# Reading a minibinder's interface with nucleoside diphosphate-linked moiety X motif 17

A phenylalanine stands out at this site, set in a loop between a pair of prolines and a second phenylalanine. It belongs to nucleoside diphosphate-linked moiety X motif 17, the target of a helical minibinder of 67 residues. All structures and effects on binding described here are computed predictions, with no laboratory measurement behind them.

Target sequence: MDYPLQKQIKTSVVACIVDEQQRILLTRRNIPPFFGQWVMPGGKIDHGEPIHTALKREVQEEVGLEVTVESLIDVYEHVTVGERRDHYIILYYRATPQSFELSINPDELSEAVWFAPEQLPKIDVPPGCRHILAQLHPQLAWSHLEPPGDLANCEIPGVCPVEKG

Starting binder: VPSADEEEDEEYEAYYAAIAQWNPPTRATIRSQIRLARRYLRRRGLKRQTRRQARVYLRLLRRVLAQ

Structure prediction before any mutation:
Amino acid sequence: MDYPLQKQIKTSVVACIVDEQQRILLTRRNIPPFFGQWVMPGGKIDHGEPIHTALKREVQEEVGLEVTVESLIDVYEHVTVGERRDHYIILYYRATPQSFELSINPDELSEAVWFAPEQLPKIDVPPGCRHILAQLHPQLAWSHLEPPGDLANCEIPGVCPVEKG
Amino acid sequence: VPSADEEEDEEYEAYYAAIAQWNPPTRATIRSQIRLARRYLRRRGLKRQTRRQARVYLRLLRRVLAQ
């Protein structure tokens, strides 16, 4: 029996690691896409891998930390538009560090830094991460809480609508 | 039938395009990313797959900037 190929929903697990001083660990990308962007540690869930196992594995691989997985903060869903539609489900978990020595692979990450909550609104992070951080610290001033894809601010010719003079 | 390498390139390109829909970059950001991707590709010891990913990313960025 020959089953047709089916688009797969892509699932990832991401760790919001909070230390005793309420600082949050972010890592700085040194691999495409978006070199220099700050992100939370995380990655794809392998087939057959329990969610908490995937979270611990990704954290250990990326920053060398042991963590206790605490609670699911939220599920962030993104469905791209157009002919090559993709569907992303990202699980954001709160985690507590059980070790503190950071060990990064400099080929993948240039930095791993503990940020105080007051620093977070000024850090350029992906929309999913920003959503989680704003949920955890709603009292802080978040300058960009609107969804991505507002073409009114787009400057790329051919991608963005241009007004006729 | 596309090769495994061609399928991998298509997957990375689709992934990068999907991320751009999340946070459309400015032309200044695209130029910065092109510069950084070119520097990255000059590093020694990059794994074959990692180098391919960076080349696909650079190709996409140039295509977007040229529009």
């Amino acid at each position: 029996m020959d089953y047709p190929l089916q688009k797969q929903i892509k699932t990832s697990v991401v760790a919001c690691i909070v230390d005793e001083q309420q600082r949050i660990l972010l890592t700085r990308r040194n691999i495409p896409p978006f070199f220099g962007q700050w992100v939370m540690p995380g990655g794809k869930i392998d087939h057959g891998e329990p969610i908490h196992t995937a979270l611990k594995r990704e954290v250990q691989e990326e920053v060398g930390l042991e963590v206790t997985v605490e609670s699911l903060i939220d599920v962030y869903e993104h469905v791209t538009v157009g002919e090559r539609r993709d569907h992303y489900i990202i699980l954001y978990y709160r985690a507590t560090p059980q070790s503190f020595e950071l060990s990064i692979n400099p080929d993948e990450l240039s930095e791993a830094v503990w940020f105080a909550p007051e620093q977070l609104p000024k850090i350029d992070v992906p929309p999913g991460c920003r959503h989680i951080l704003a949920q955890l610290h709603p009292q802080l001033a978040w300058s960009h809480l609107e969804p991505p894809g507002d073409l009114a601010n787009c400057e790329i010719p051919g991608v963005c609508p241009v007004e006729k003079g | 039938v596309p090769s495994a390498d061609e399928e991998e390139d298509e997957e990375y390109e689709a992934y990068y395009a999907a991320i751009a829909q999340w946070n459309p970059p400015t032309r200044a950001t695209i130029r910065s990313q092109i510069r950084l991707a070119r520097r990255y590709l000059r590093r020694r010891g990059l794994k074959r797959q990692t180098r391919r990913q960076a080349r696909v990313y650079l190709r996409l960025l140039r295509r977007v900037l040229a529009q």

Each mutant makes one substitution in the binder and is compared with the best design so far, on which it is built. Only improvements carry forward.

## 1. A18E

Binder Ala18, in helix 1, rests against target Tyr88. Does the binder attach better after A18E?

No, it is predicted to attach less well, and alanine stays. The mutant has no reliable placement on the target. Glutamate may be too large for this spot, and its charge would be costly to bury.

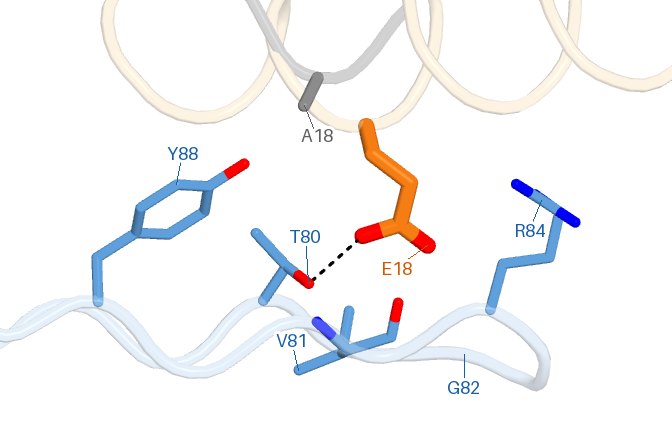
A18E with target Thr80, Val81, Arg84 and Tyr88; close-ups show the old side chain in gray, the new in orange and target residues in blue. Only one of the repeated predictions is pictured each time, with dashes for its possible hydrogen bonds; only those that persist from model to model count as bonds in the text.

## 2. Y15E

Binder Tyr15 lies against target Pro33 and Tyr88. What does Y15E do for binding?

It has little predicted effect, so tyrosine remains. Glu15 forms a salt bridge with target Lys44, while binder Ala14 meets target Arg84 and binder Trp22 hydrogen-bonds to target Tyr76. These gains plausibly offset the lost ring packing.

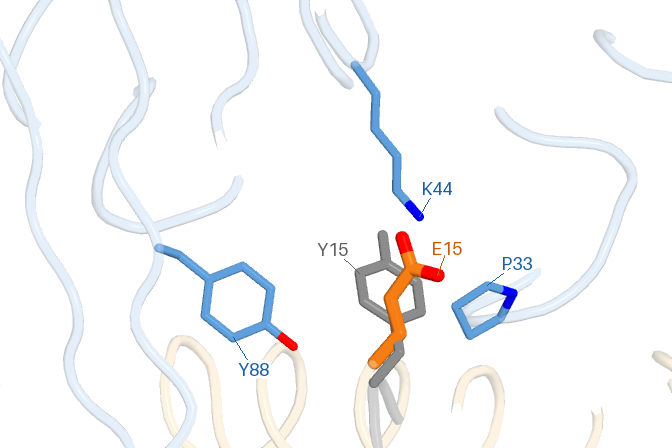
Y15E with target Pro33, Lys44 and Tyr88.

## 3. W22A

Binder Trp22 hydrogen-bonds to target His78 and presses against His78, Tyr88 and Ile90. How would W22A change engagement?

It weakens the modelled engagement, and no dependable bound arrangement emerges. A methyl group probably cannot cover the surface that the broad indole ring does.

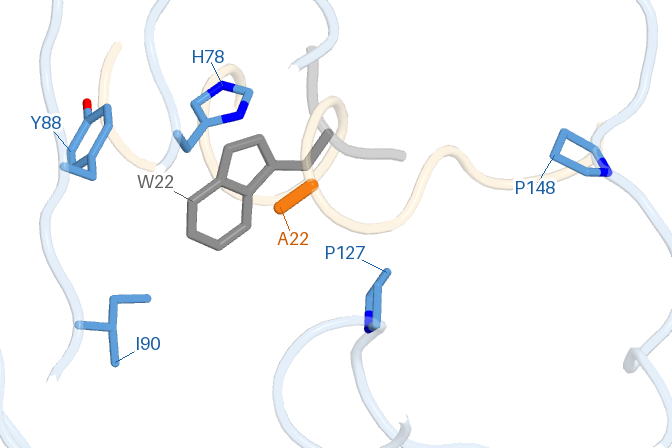
W22A with target His78, Tyr88, Ile90 and Pro127.

## 4. E11W

Binder Glu11 makes a salt bridge with target Lys44. Does E11W help the binder attach?

No, predicted attachment is poorer, and the binder's position becomes uncertain. With lysine and arginine nearby on the target, a carboxylate likely suits this patch better than a bulky neutral ring.

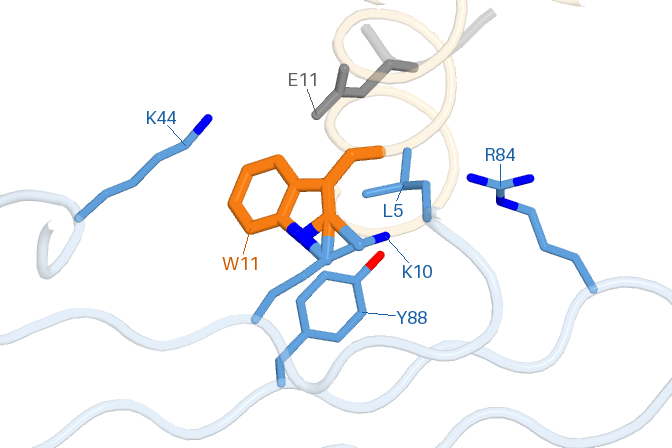
E11W with target Lys10, Lys44, Arg84 and Tyr88.

## 5. T50S

Binder Thr50, in helix 3, only grazes target Ile31. What does T50S mean for binding?

It improves predicted binding and joins the best design so far. Ser50 has no consistent target contact, but the binder moves, bringing its Ala14 against target Arg84 and its Arg43 into a hydrogen bond with the backbone of target Asn30. The benefit of removing a methyl group therefore seems indirect.

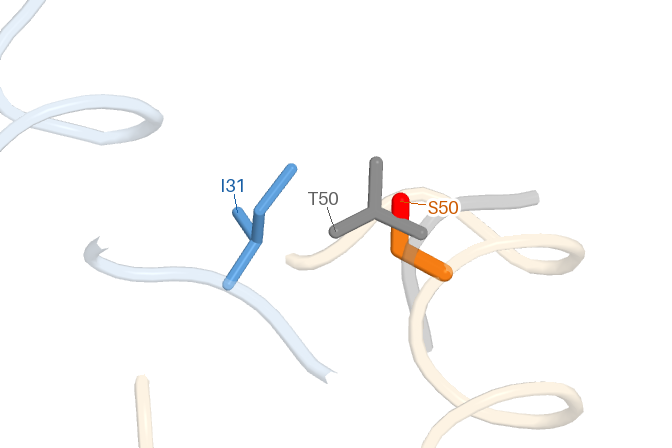
T50S with target Ile31.

## 6. I19V

Binder Ile19 leans on target Phe34. How would I19V alter engagement?

It leaves computed engagement about the same, and isoleucine stays. The binder shifts, and Val19 still reaches Phe34, suggesting that either branched hydrocarbon can serve this ring.

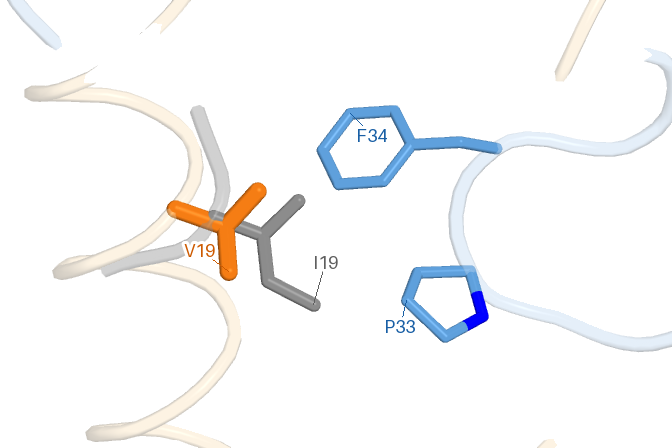
I19V with target Pro33 and Phe34.

## 7. W22Y

Binder Trp22 now sits against target Tyr76, His78 and Pro127. Does the binder attach better with W22Y?

No, it is expected to attach about as before, so tryptophan remains. In a shifted arrangement, Tyr22 contacts target Pro127 and Lys164. Set beside the alanine mutant, this suggests that a large aromatic surface matters more than the particular ring.

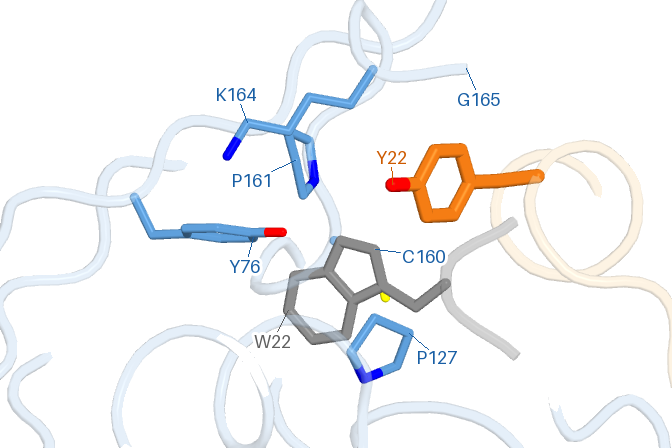
W22Y, with the old binder laid onto the new pose, beside target Tyr76, Pro127 and Lys164.

## 8. R43Y

Arg43, in a binder loop, hydrogen-bonds to target Asn30 and to the backbones of Asn30 and Asp107. What happens to binding with R43Y?

Predicted binding is greatly impaired, with no trustworthy placement for the mutant. A rigid ring may fit badly at this polar edge, so the lost hydrogen bonds need not be the cause.

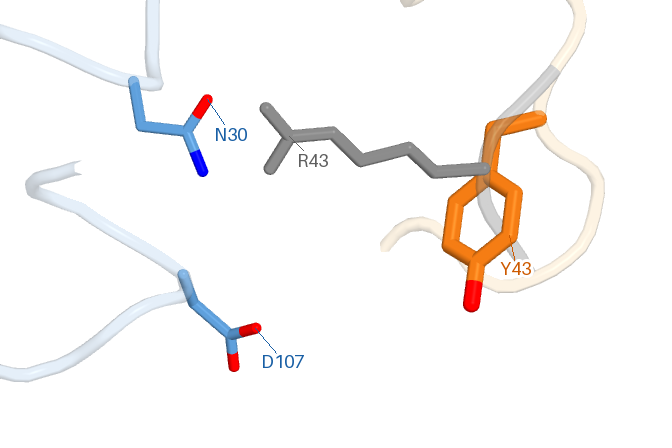
R43Y with target Asn30 and Asp107.

## 9. A18S

Binder Ala18 still touches target Tyr88. How would A18S affect engagement?

Modelled engagement is essentially unchanged, and alanine stays. Ser18 hydrogen-bonds to target His78, while the binder moves and its Ala14 leaves target Arg84. Serine is presumably small enough to fit where glutamate is not.

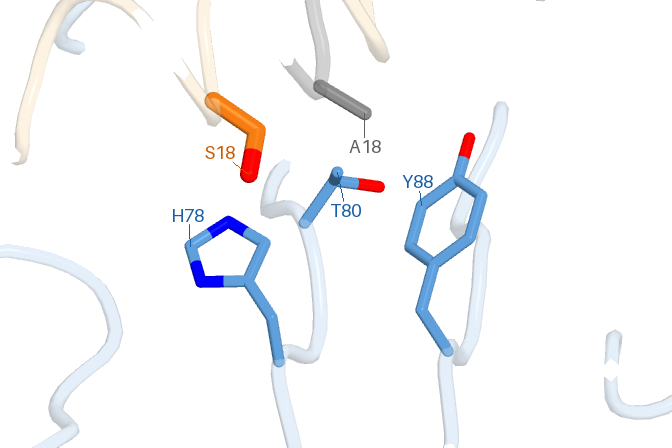
A18S with target His78, Thr80 and Tyr88.

## 10. A37R

Binder Ala37, in helix 2, brushes target Phe35. Is attachment better after A37R?

No, it is predicted to be far worse, and no convincing complex emerges. Arginine probably forces bulk and charge against the target's hydrophobic loop. A light contact does not always mean spare room.

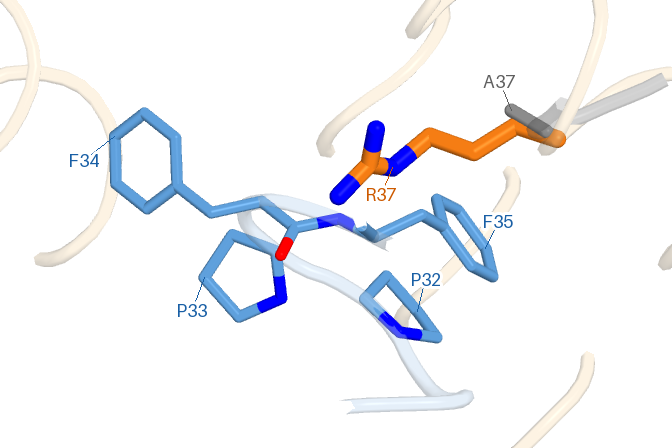
A37R, laid onto the earlier design's pose, with target Pro32, Pro33, Phe34 and Phe35.

## 11. A20F

Binder Ala20 scarcely reaches target Phe34. What does A20F do to binding?

It greatly improves predicted binding and is carried forward alongside T50S. Phe20 nestles against target Phe34 and Val159. As the binder resettles, its Tyr16 meets target Pro32, and its Asn23 meets target Phe34 and Pro126. The new ring appears to fill a hydrophobic gap that alanine leaves open.

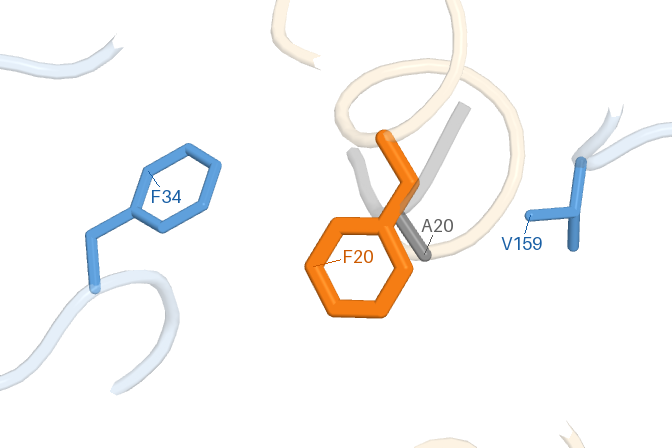
A20F with target Phe34 and Val159.

## 12. Y15E

Binder Tyr15 now lies against target Tyr88 and hydrogen-bonds to it through the binder's backbone. How would Y15E change engagement in this setting?

It strengthens computed engagement and is kept. Glu15 hardly contacts Tyr88, but binder Gln21 trades packing on target His78 for Thr80 and a hydrogen bond to the Val81 backbone. Binder Pro25 reaches target Phe34, while binder Asn23 lets go of target Pro126 and Gly128.

Removing the ring may let the helix settle differently now that Ser50 and Phe20 are present. The same substitution is neutral in the starting design, so its value depends on context.

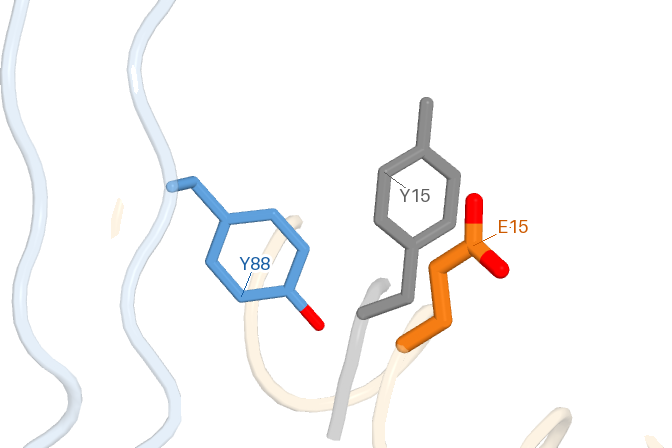
Y15E with target Tyr88.

## 13. A18Y

Binder Ala18 remains tucked against target Tyr88. Does A18Y make the binder attach better?

No, it is predicted to attach much less well. Tyr18 touches target His78 as well as Tyr88, but binder Trp22 loses its packing against His78. The added ring seems to compete with its neighbour, consistent with a need for a small residue at position 18.

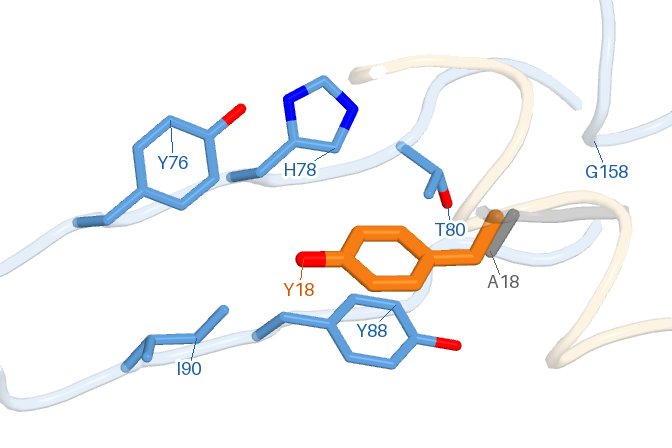
A18Y with target Tyr76, His78, Thr80 and Tyr88.

## 14. R43K

Binder Arg43 now hydrogen-bonds to target Asn30. What does R43K mean for binding?

There is no clear predicted effect, and arginine stays. Lys43 only skims Asn30, which suggests that the hydrogen bond contributes little.

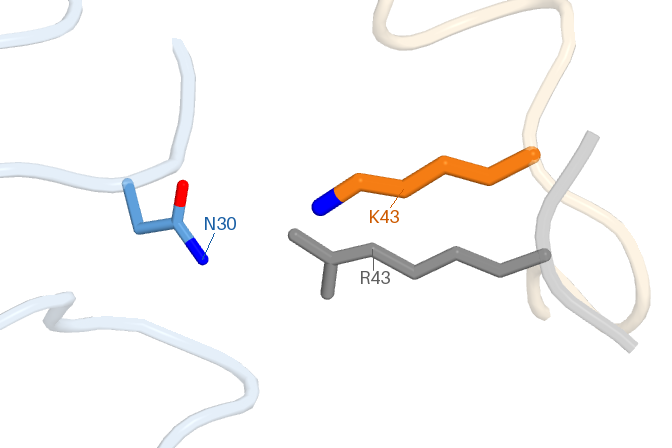
R43K with target Asn30.

## 15. Y16I

Binder Tyr16 covers target Pro32 and Pro33. How would Y16I alter engagement?

It weakens modelled engagement. Ile16 retains Pro33 but misses Pro32, and binder Ile19 also loses touch with Pro33. Flat aromatic rings stack well on prolines, and a shorter, branched side chain probably cannot span the pair.

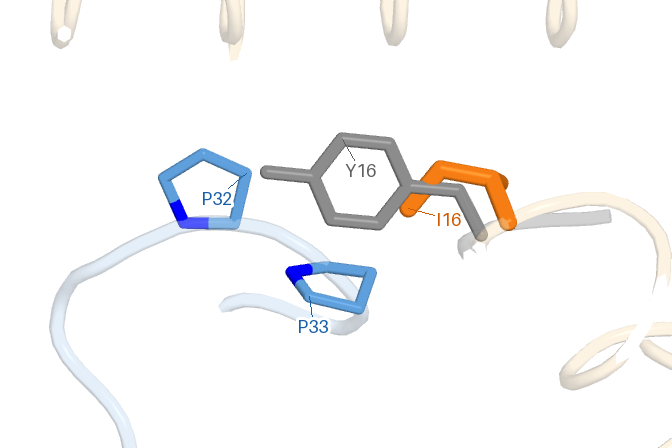
Y16I with target Pro32 and Pro33.

## 16. Q33Y

Binder Gln33, in helix 2, lies along target Phe34 and Phe35 and hydrogen-bonds to their backbone. Does the binder attach better after Q33Y?

No, predicted attachment is far poorer, with no reliable bound position. Glutamine's slim amide can both donate and accept hydrogen bonds, and tyrosine likely cannot reproduce that geometry in the same space.

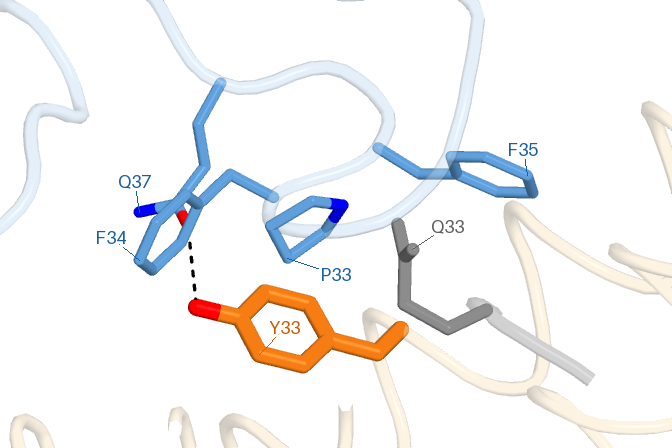
Q33Y with target Pro33, Phe34, Phe35 and Gln37.

## 17. R43T

Binder Arg43 still has its hydrogen bond to target Asn30. What does R43T do for binding?

Predicted binding hardly changes, so arginine remains. Thr43 makes no lasting target contact, but the binder shifts, and target Asp150 gains a hydrogen bond from binder Ser32 and a salt bridge from binder Arg35. With lysine and threonine both tolerated, tyrosine's ring looks like the trouble at this position.

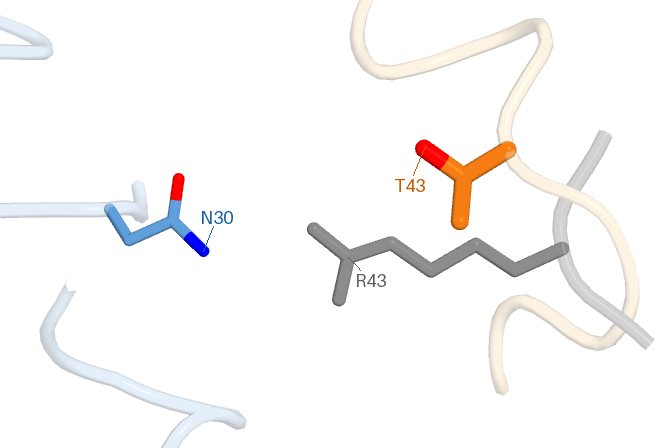
R43T with target Asn30.

## 18. Q21L

Binder Gln21 rests on target Thr80 and Val81 and hydrogen-bonds to His78 and the Val81 backbone. How would Q21L change engagement?

It weakens computed engagement. Leu21 contacts target His78 and Val159, and its backbone hydrogen-bonds to that of target Gly149. Binder Ala17 gains target Val159, and binder Asn23 regains target Pro126 and Gly128.

However, binder Trp22, Pro25 and Arg43 lose their respective contacts with target His78, Phe34 and Asn30. The new contacts apparently cannot repay these losses and the missing amide hydrogen bonds.

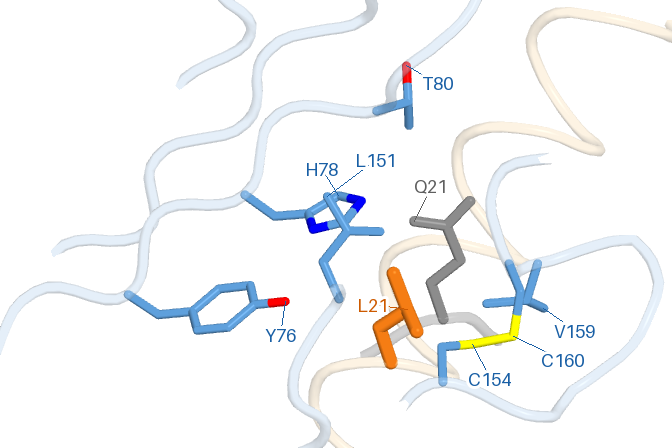
Q21L with target Tyr76, His78, Thr80 and Val159.

## What this target wants from a binder

The best design overall combines T50S, A20F and Y15E. Its predicted binding is far better than that of the start, and its interface is modelled with confidence.

Final binder: VPSADEEEDEEYEAEYAAIFQWNPPTRATIRSQIRLARRYLRRRGLKRQSRRQARVYLRLLRRVLAQ

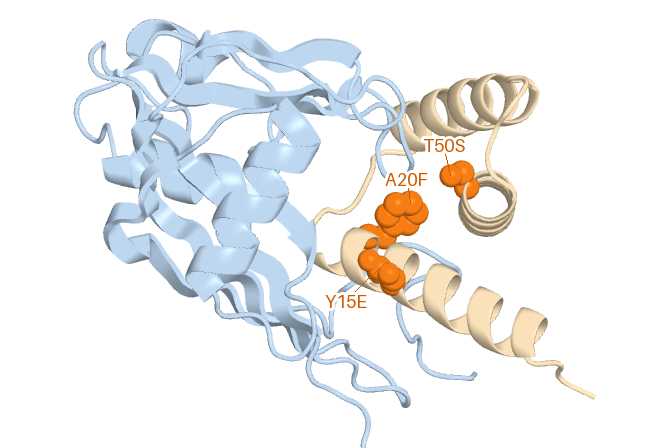
The whole final complex, with the target pale blue, the binder pale orange and the side chains changed by Y15E, A20F and T50S as orange spheres.

The predictions favor a binder that wraps the target loop from Pro32 to Phe35. That calls for an aromatic ring at binder position 16 over the prolines, a branched hydrocarbon at 19, phenylalanine at 20 between target Phe34 and Val159, and glutamine at 33 to bond with the loop's backbone. Binder Leu36, Tyr40 and Tyr57 also line this loop, though no mutant tests them.

Around target Tyr76, His78 and Tyr88, the favored binder has a small residue at 18, a hydrogen-bonding glutamine at 21 and a large aromatic at 22. Glutamate suits position 11, where it pairs with target Lys10 and Arg84 in the final model. Binder Ser50 and, in the right setting, Glu15 seem to help indirectly, while position 43 accepts arginine, lysine or threonine.

The predictions argue against large side chains at binder position 18, arginine at 37, tyrosine at 33 or 43, tryptophan at 11 and leucine at 21, and against giving up the rings at 16 and 22.